A helical surface rich in charged side chains poses an awkward chemical problem: a binder has to displace water from polar groups and repay the cost with well-placed contacts. The target here is a DUF86 domain-containing protein from Desulfuribacillus alkaliarsenatis, and the binder is a nanobody. All structures and verdicts below are computed predictions, with no measured affinities behind them.

Target sequence: MLTKKIADLQKNILLLEQIKAEISIDNLHEDEVKYWAIERGLQLSVEIVIDIANILISANDWETPDTYRETLLKLGEKEIVPKAFAEKISGMAHFRNILVHDYLEMDENILKEVLTVGIADIVKYIDYVNRYLKS

Starting nanobody: QVQLQESGGGLVQAGGSLRLSCAASGYVDDITSMGWYRQAPGKEREFVAAIFGRDSTNYADSVKGRFTISRDNAKNTVYLQMNSLKPEDTAVYYCAAKNSMWNDKKYWGQGTQVTVSS

Predicted structure:
């Protein structure tokens, strides 16, 4: 289950990088179909990050937090990822909520920033999880 | 703990230029984005420009083509070159830094006044 979630996340990252290479970052709406794919791909990726966190929490019999933000923070508390990194990525919960519930509030500048530097955070998350699983 | 120090503000005639600087100090290794916001009297603070990643930039529509943001990574310093200044650009300009692209928590400078006379 965890192995499949990690593979799905890696696949989503590859697809996002492919779309990123095919678009103009300064004109995201030039291709509306790719724009939809970007939003959906980012949403799915963040949801898989949270799914992995929940699987790790459950596998250790720790109490499941009430919110996605607290779920990500718990990985830092339990030293699965560095505490500073958990704090950094806990904002993924807010970002996901905008995509799902408040899409009219999605600032294109935020999408540009996430596409430019945010994907690296997801890659780093996978690396921390893999290191944890090998220890 | 990131500290931000702006400089370069002042009084300038319409059509003139100014260059703002923002030096970051303290725990700077995790900064992912730096940028500028401004606040005119009686208005809300608004986004001006940001620089992130490998010199990727964003600009507010009102400043595109007139303002240029740049960075000197060796000095942990961000610059805002402001050309073709208008009275509407009069504001306190604030430097901001973020350590995550996923949330809106920002570290702020104290601000520097830019005044554009007609």
């Amino acid at each position: 289950m965890l192995t499949k979630k990690i593979a799905d996340l890696q696949k989503n990252i590859l697809l996002l990088e492919q779309i990123k290479a095919e678009i103009s970052i300064d004109n995201l709406h030039e291709d509306e179909v790719k724009y939809w794919a970007i939003e959906r791909g980012l949403q799915l990726s963040v949801e898989i990050v949270i799914d992995i966190a929940n699987i790790l929490i459950s596998a250790n019999d720790w109490e499941t937090p009430d919110t996605y933000r607290e779920t990500l923070l718990k990985l830092g508390e339990k030293e699965i990822v560095p505490k500073a990194f958990a704090e950094k990525i806990s904002g993924m919960a807010h970002f996901r909520n905008i995509l799902v519930h408040d899409y009219l509030e999605m600032d294109e500048n935020i999408l540009k920033e996430v596409l430019t530097v945010g994907i690296a955070d997801i890659v780093k998350y996978i690396d921390y999880v893999n290191r944890y699983l090998k220890s | 703990q990131v500290q931000l120090q702006e400089s370069g503000g002042g009084l300038v005639q319409a059509g003139g230029s100014l260059r703002l600087s923002c030096a970051a100090s303290g725990y700077v290794d995790d900064i992912t984005s730096m940028g500028w916001y401004r606040q005119a009297p009686g208005k809300e603070r608004e986004f001006v420009a940001a620089i992130f990643g490998r010199d990727s930039t964003n600009y507010a529509d009102s400043v595109k083509g007139r303002f240029t943001i740049s960075r000197d990574n060796a000095k942990n310093t961000v610059y805002l070159q402001m050309n073709s200044l208008k009275p509407e650009d009069t504001a306190v300009y604030y430097c901001a830094a973020k350590n995550s692209m996923w949330n809106d928590k920002k570290y702020w400078g104290q601000g520097t006044q830019v005044t554009v006379s007609s």

Numbering is sequential along each chain, not by an antibody scheme. Mutations are always in the nanobody, and each design is built on and compared with the best so far, the baseline.

## Design 1: positions 33 and 102

Ser33Arg/Trp102Asn puts a long cation in CDR1 and replaces a large CDR3 aromatic with a small amide. The starting nanobody has no reliable docking position, so neither old residue has assignable contacts. Predicted affinity is lower. The mutant cannot be placed reliably either, leaving the cause open.

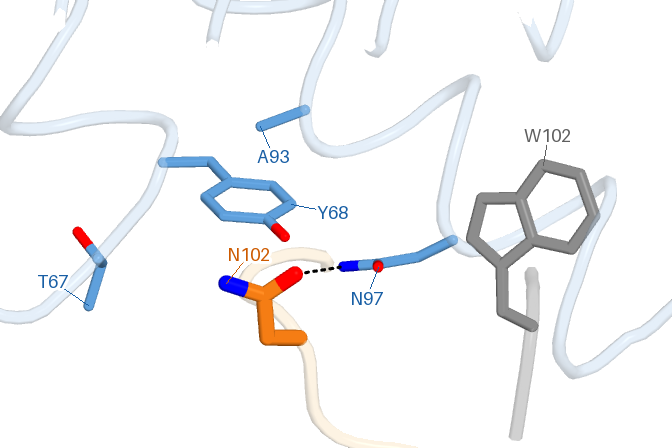
Trp102Asn near target Thr67, Tyr68, Ala93 and Asn97, with the old binder laid onto the new pose, the old side chain gray, the new one orange and target residues blue. In every panel, a dashed line is a polar contact in that particular model; the text follows the consensus of the predictions, so the two can differ.

## Design 2: positions 32, 56 and 58

Thr32Ile/Ser56Ala/Asn58Leu makes three polar residues in CDR1 and CDR2 hydrophobic, again without known partners. This is expected to hurt. The extra nonpolar surface brings no convincing binding mode.

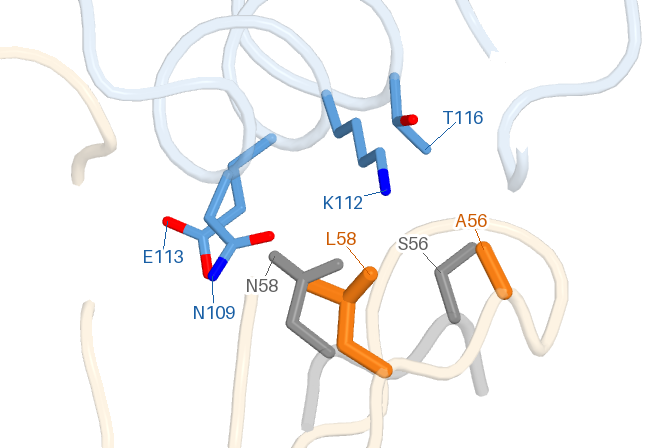
Asn58Leu and Ser56Ala with target Asn109, Lys112, Glu113 and Thr116.

## Design 3: positions 53, 57 and 103

Gly53Ser/Thr57Ser/Asn103Tyr places two serines in CDR2 and an aromatic ring in CDR3. Predicted affinity falls, and the geometry is too uncertain to say why.

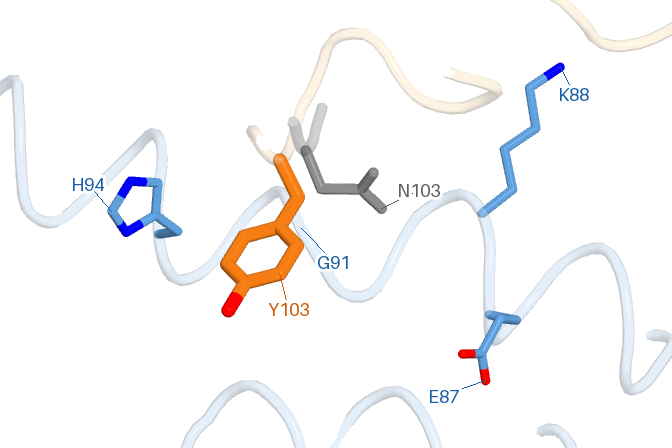
Asn103Tyr with target Glu87, Lys88, Gly91 and His94.

## Design 4: positions 33 and 50

Ser33Arg/Ala50Tyr enlarges one small residue each in CDR1 and CDR2. The pair is expected to hurt, and docking remains unresolved. Arg33 has now appeared in two unfavorable designs, but never alone.

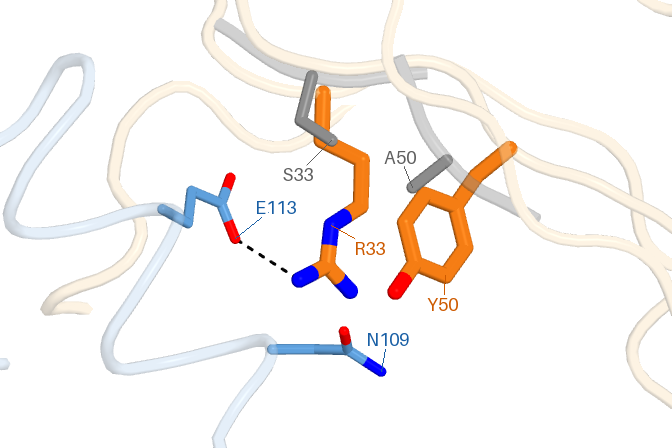
Ser33Arg and Ala50Tyr with target Asn109 and Glu113.

## Design 5: positions 100 and 103

Ser100Ala/Asn103Leu removes two side chains capable of hydrogen bonding from CDR3. The result is lower predicted affinity, with no trustworthy contacts to explain it.

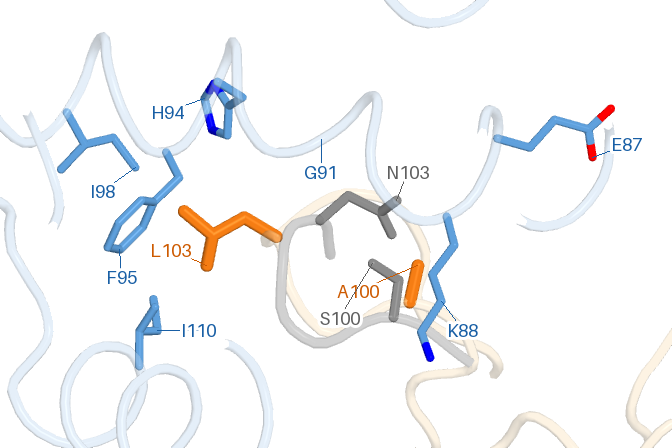
Asn103Leu and Ser100Ala with target residues including Lys88, Gly91, His94 and Phe95.

## Design 6: positions 50, 100 and 102

Ala50Glu/Ser100Tyr/Trp102Lys adds an acid to CDR2, while CDR3 gains a tyrosine and trades its tryptophan for a cation. Together these are expected to hurt. Without a dependable complex, no single mutation can be blamed.

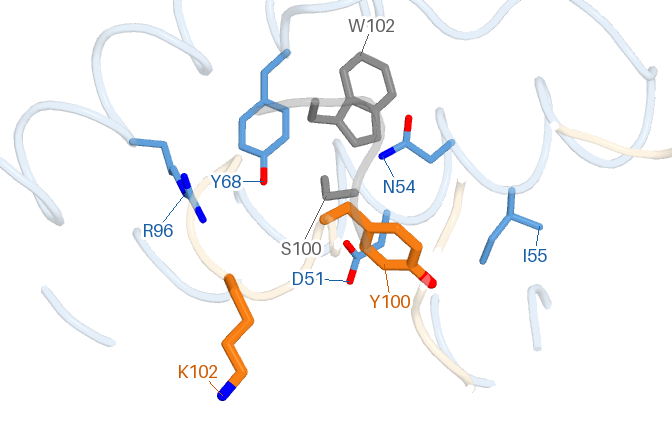
Trp102Lys and Ser100Tyr with target Asp51, Asn54, Ile55, Tyr68 and Arg96, the old binder laid onto the new pose.

## Design 7: positions 53 and 56

Gly53Pro/Ser56Asp restricts the CDR2 backbone and adds a negative charge. Predicted affinity is lower, and the placement is still ambiguous. The starting sequence remains the baseline.

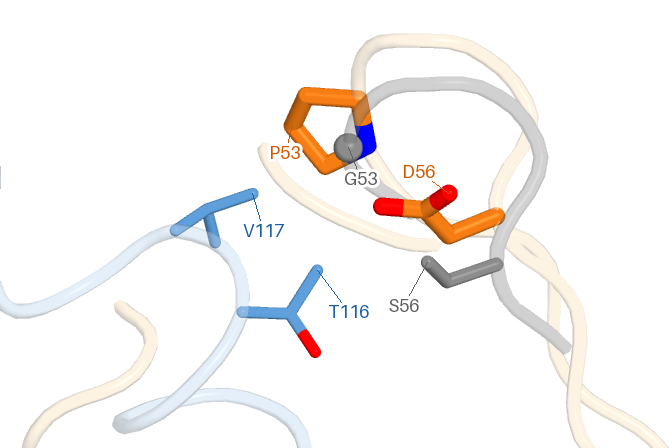
Gly53Pro and Ser56Asp with target Thr116 and Val117.

## Design 8: positions 33 and 58

Ser33Thr/Asn58Gly adds a methyl group in CDR1 and removes a side chain in CDR2, neither position having defined contacts beforehand. Predicted affinity is far higher, and both mutations enter the baseline.

The nanobody now has a credible position on the target. Its Thr33 hydrogen-bonds to target Glu113, while Gly58 only grazes target Asn109. Glycine may remove an obstruction or allow a backbone shape that brings CDR2 against the helix, although this design cannot separate the two mutations.

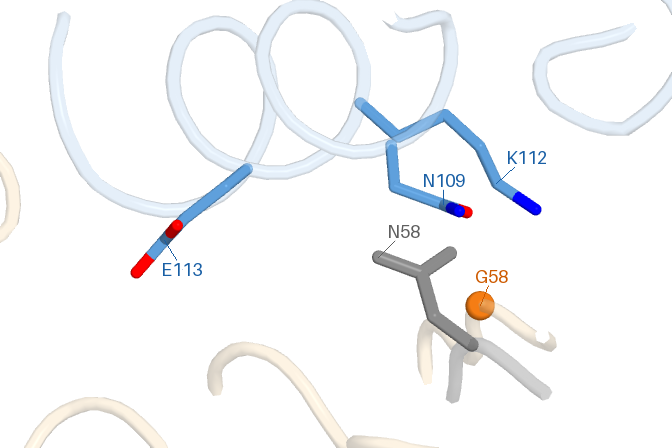
Asn58Gly with target Asn109, Lys112 and Glu113.

## Design 9: positions 52 and 59

Phe52Tyr/Tyr59Lys alters two CDR2 aromatics. Phe52 lies against target Asn109, Lys112, Glu113 and Thr116, and the Tyr59 backbone hydrogen-bonds to Asn109. The change is expected to hurt, so the baseline stays.

Tyr52 gains a hydrogen bond to the backbone of target Asn109, but Lys59 loses the bond its predecessor made, and binder Met101 loses contact with target Gly118. A small shift across the interface may cost more than the new bond returns.

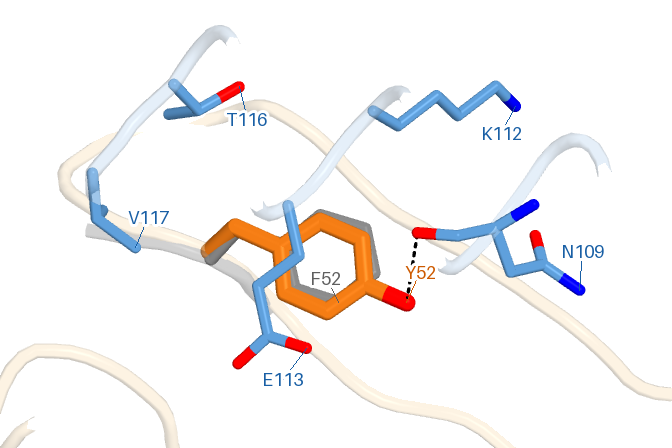
Phe52Tyr with target Asn109, Lys112, Glu113, Thr116 and Val117.

## Design 10: positions 56, 58 and 100

Ser56Asp/Gly58Asp/Ser100Gly adds two acids to CDR2 and trims CDR3. In the baseline, Ser56 contacts and hydrogen-bonds to target Thr116, Gly58 brushes target Asn109, and Ser100 rests on target Lys88, bonding to its backbone. Predicted affinity is far lower, and the mutations are dropped.

The defined binding mode disappears. Two carboxylates may be costly to desolvate against a helix that already carries Glu113, and Asp58 restores bulk where there may be little room. The contribution of Gly100 is unresolved.

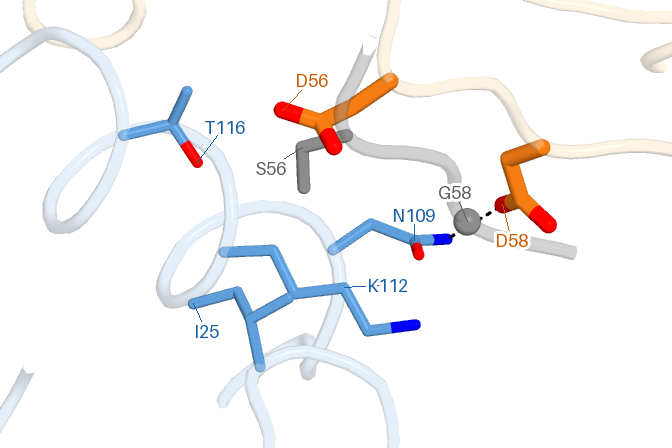
Ser56Asp and Gly58Asp with target Ile25, Asn109, Lys112 and Thr116.

## Design 11: positions 101 and 102

Met101Ala/Trp102Phe shrinks two hydrophobic CDR3 residues. Met101 touches target Glu113, Val114 and Gly118. Trp102 sits among target Ile89, Gly91, Met92, Phe95, Val114, Gly118 and Asp121, hydrogen-bonding to the last. The pair is expected to help greatly and is carried forward.

Phe102 occupies the same pocket, reaches target Ile122 and makes a main-chain hydrogen bond with the target Gly91 backbone. Ala101 still touches target Glu113 and Val114. Nearby, binder Ser100 switches its hydrogen bond from target Lys88 to Asp121, and binder Asn103 settles against Lys88, bonding backbone to backbone. The smaller side chains probably let the loop seat more closely, though neither earns the credit alone.

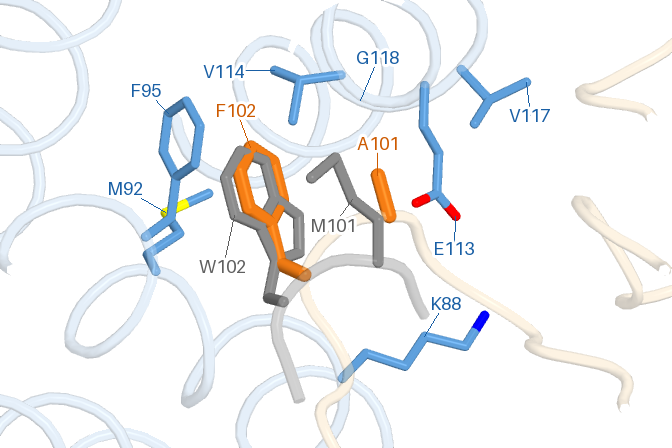
Trp102Phe and Met101Ala with target residues including Lys88, Met92, Phe95, Val114 and Gly118.

## Design 12: positions 103 and 105

Asn103Arg/Lys105Arg puts two arginines in CDR3. Asn103 has the packing and backbone bond with target Lys88, while Lys105 lies near the similarly charged target Arg69. Predicted affinity drops, leaving the baseline unchanged.

Arg103 loses the backbone bond and hardly meets Lys88, and Arg105 still faces Arg69. Binder Ser100 regains its bond to target Lys88 and Ala101 reaches target Val117, apparently without compensating. Repulsion between positive charges is a plausible cause.

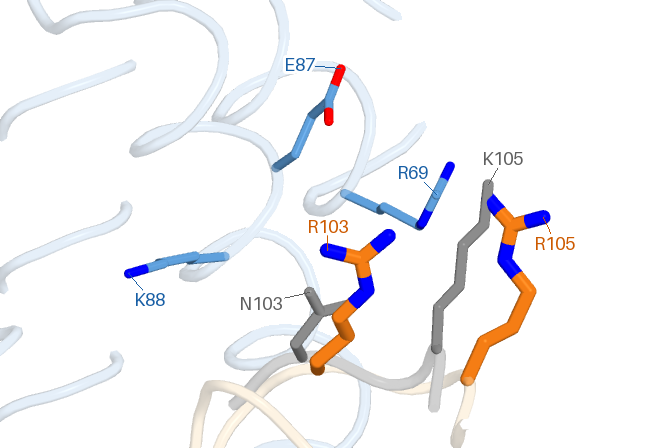
Asn103Arg and Lys105Arg with target Arg69, Glu87 and Lys88.

## Design 13: positions 33 and 52

Thr33Leu/Phe52Val makes both positions aliphatic. Thr33 touches and hydrogen-bonds to target Glu113, while Phe52 covers target Asn109, Lys112, Glu113 and Thr116. This is expected to hurt badly and is not kept.

The nanobody can no longer be placed with confidence. Leucine has no hydroxyl for the glutamate, and valine cannot span the surface a phenyl ring covers, so either loss or both could be responsible.

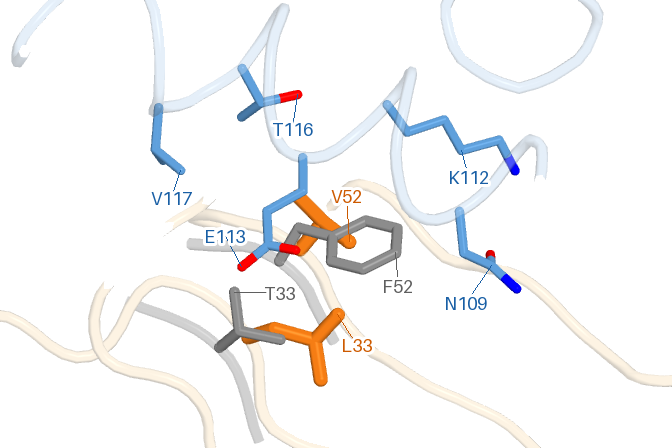
Phe52Val and Thr33Leu with target Asn109, Lys112, Glu113, Thr116 and Val117.

## Design 14: positions 57 and 101

Thr57Gly/Ala101Pro loosens CDR2 and stiffens CDR3. The Thr57 backbone hydrogen-bonds to target Lys112, and Ala101 contacts target Glu113 and Val114. Predicted affinity is essentially unchanged, and the baseline is retained.

Pro101 adds contacts with target Val117 and Gly118, whereas Gly57 loses the bond to Lys112. The gain and loss may cancel, or both may be minor.

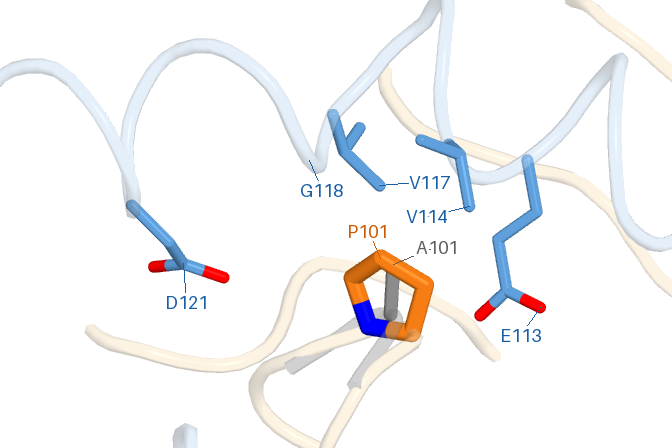
Ala101Pro with target Glu113, Val114, Val117, Gly118 and Asp121.

## Design 15: positions 33, 56 and 100

Thr33Ser/Ser56Val/Ser100Gly involves all three CDRs. Thr33 touches and bonds to target Glu113, Ser56 now only skims target Ile25 and Thr116, and Ser100 contacts target Lys88 and bonds to Asp121. Predicted affinity is higher, and all three mutations are kept.

Ser33 preserves the hydrogen bond, and Val56 packs against Ile25 and Thr116. Gly100 makes little contact and binder Asn99 loses its packing against target Lys88, but Ala101 gains target Val117. Added nonpolar contact plausibly outweighs the losses. Position 33 is back to its starting serine, which suggests, without isolating it, that Gly58 matters in design 8.

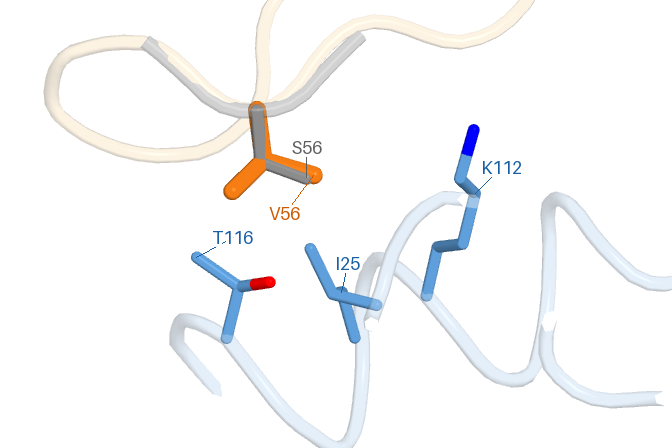
Ser56Val with target Ile25, Lys112 and Thr116.

## What the predictions favor

Design 15 is the best overall, with a confidently modelled interface and far higher predicted affinity than the start. Its net mutations are Ser56Val/Asn58Gly/Ser100Gly/Met101Ala/Trp102Phe.

Final nanobody: QVQLQESGGGLVQAGGSLRLSCAASGYVDDITSMGWYRQAPGKEREFVAAIFGRDVTGYADSVKGRFTISRDNAKNTVYLQMNSLKPEDTAVYYCAAKNGAFNDKKYWGQGTQVTVSS

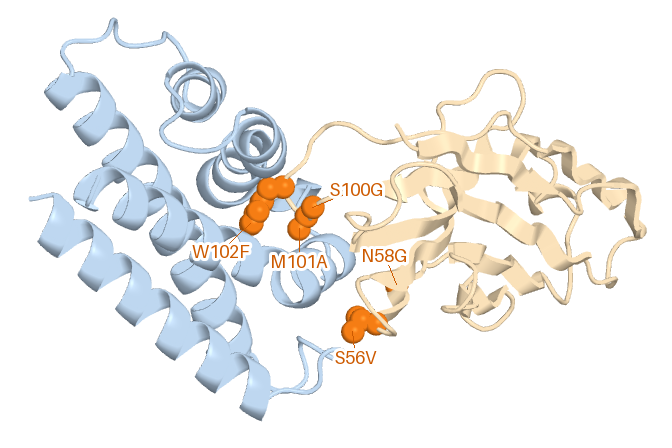
The whole final complex, with the target pale blue, the binder pale orange and side chains that differ from the start as orange spheres.

The predictions favor phenylalanine at binder position 102, in the pocket formed by target Ile89, Met92, Phe95, Val114, Gly118 and Ile122, with compact residues at 100 and 101. Target Glu113 is served by a small hydroxyl side chain at binder position 33 and a salt bridge from binder Lys98. In CDR2, the preferred set is Phe52 across the helix, a modest hydrophobe at 56 and glycine at 58. Backbone hydrogen bonds from binder Thr57, Tyr59, Phe102 and Asn103 reach target Lys112, Asn109, Gly91 and Lys88, respectively.

The predictions disfavor acids at binder positions 56 and 58, arginine at 103 beside target Lys88, and giving up the hydroxyl at 33 together with the ring at 52. Every mutation comes with at least one other, so these preferences are firmest as combinations.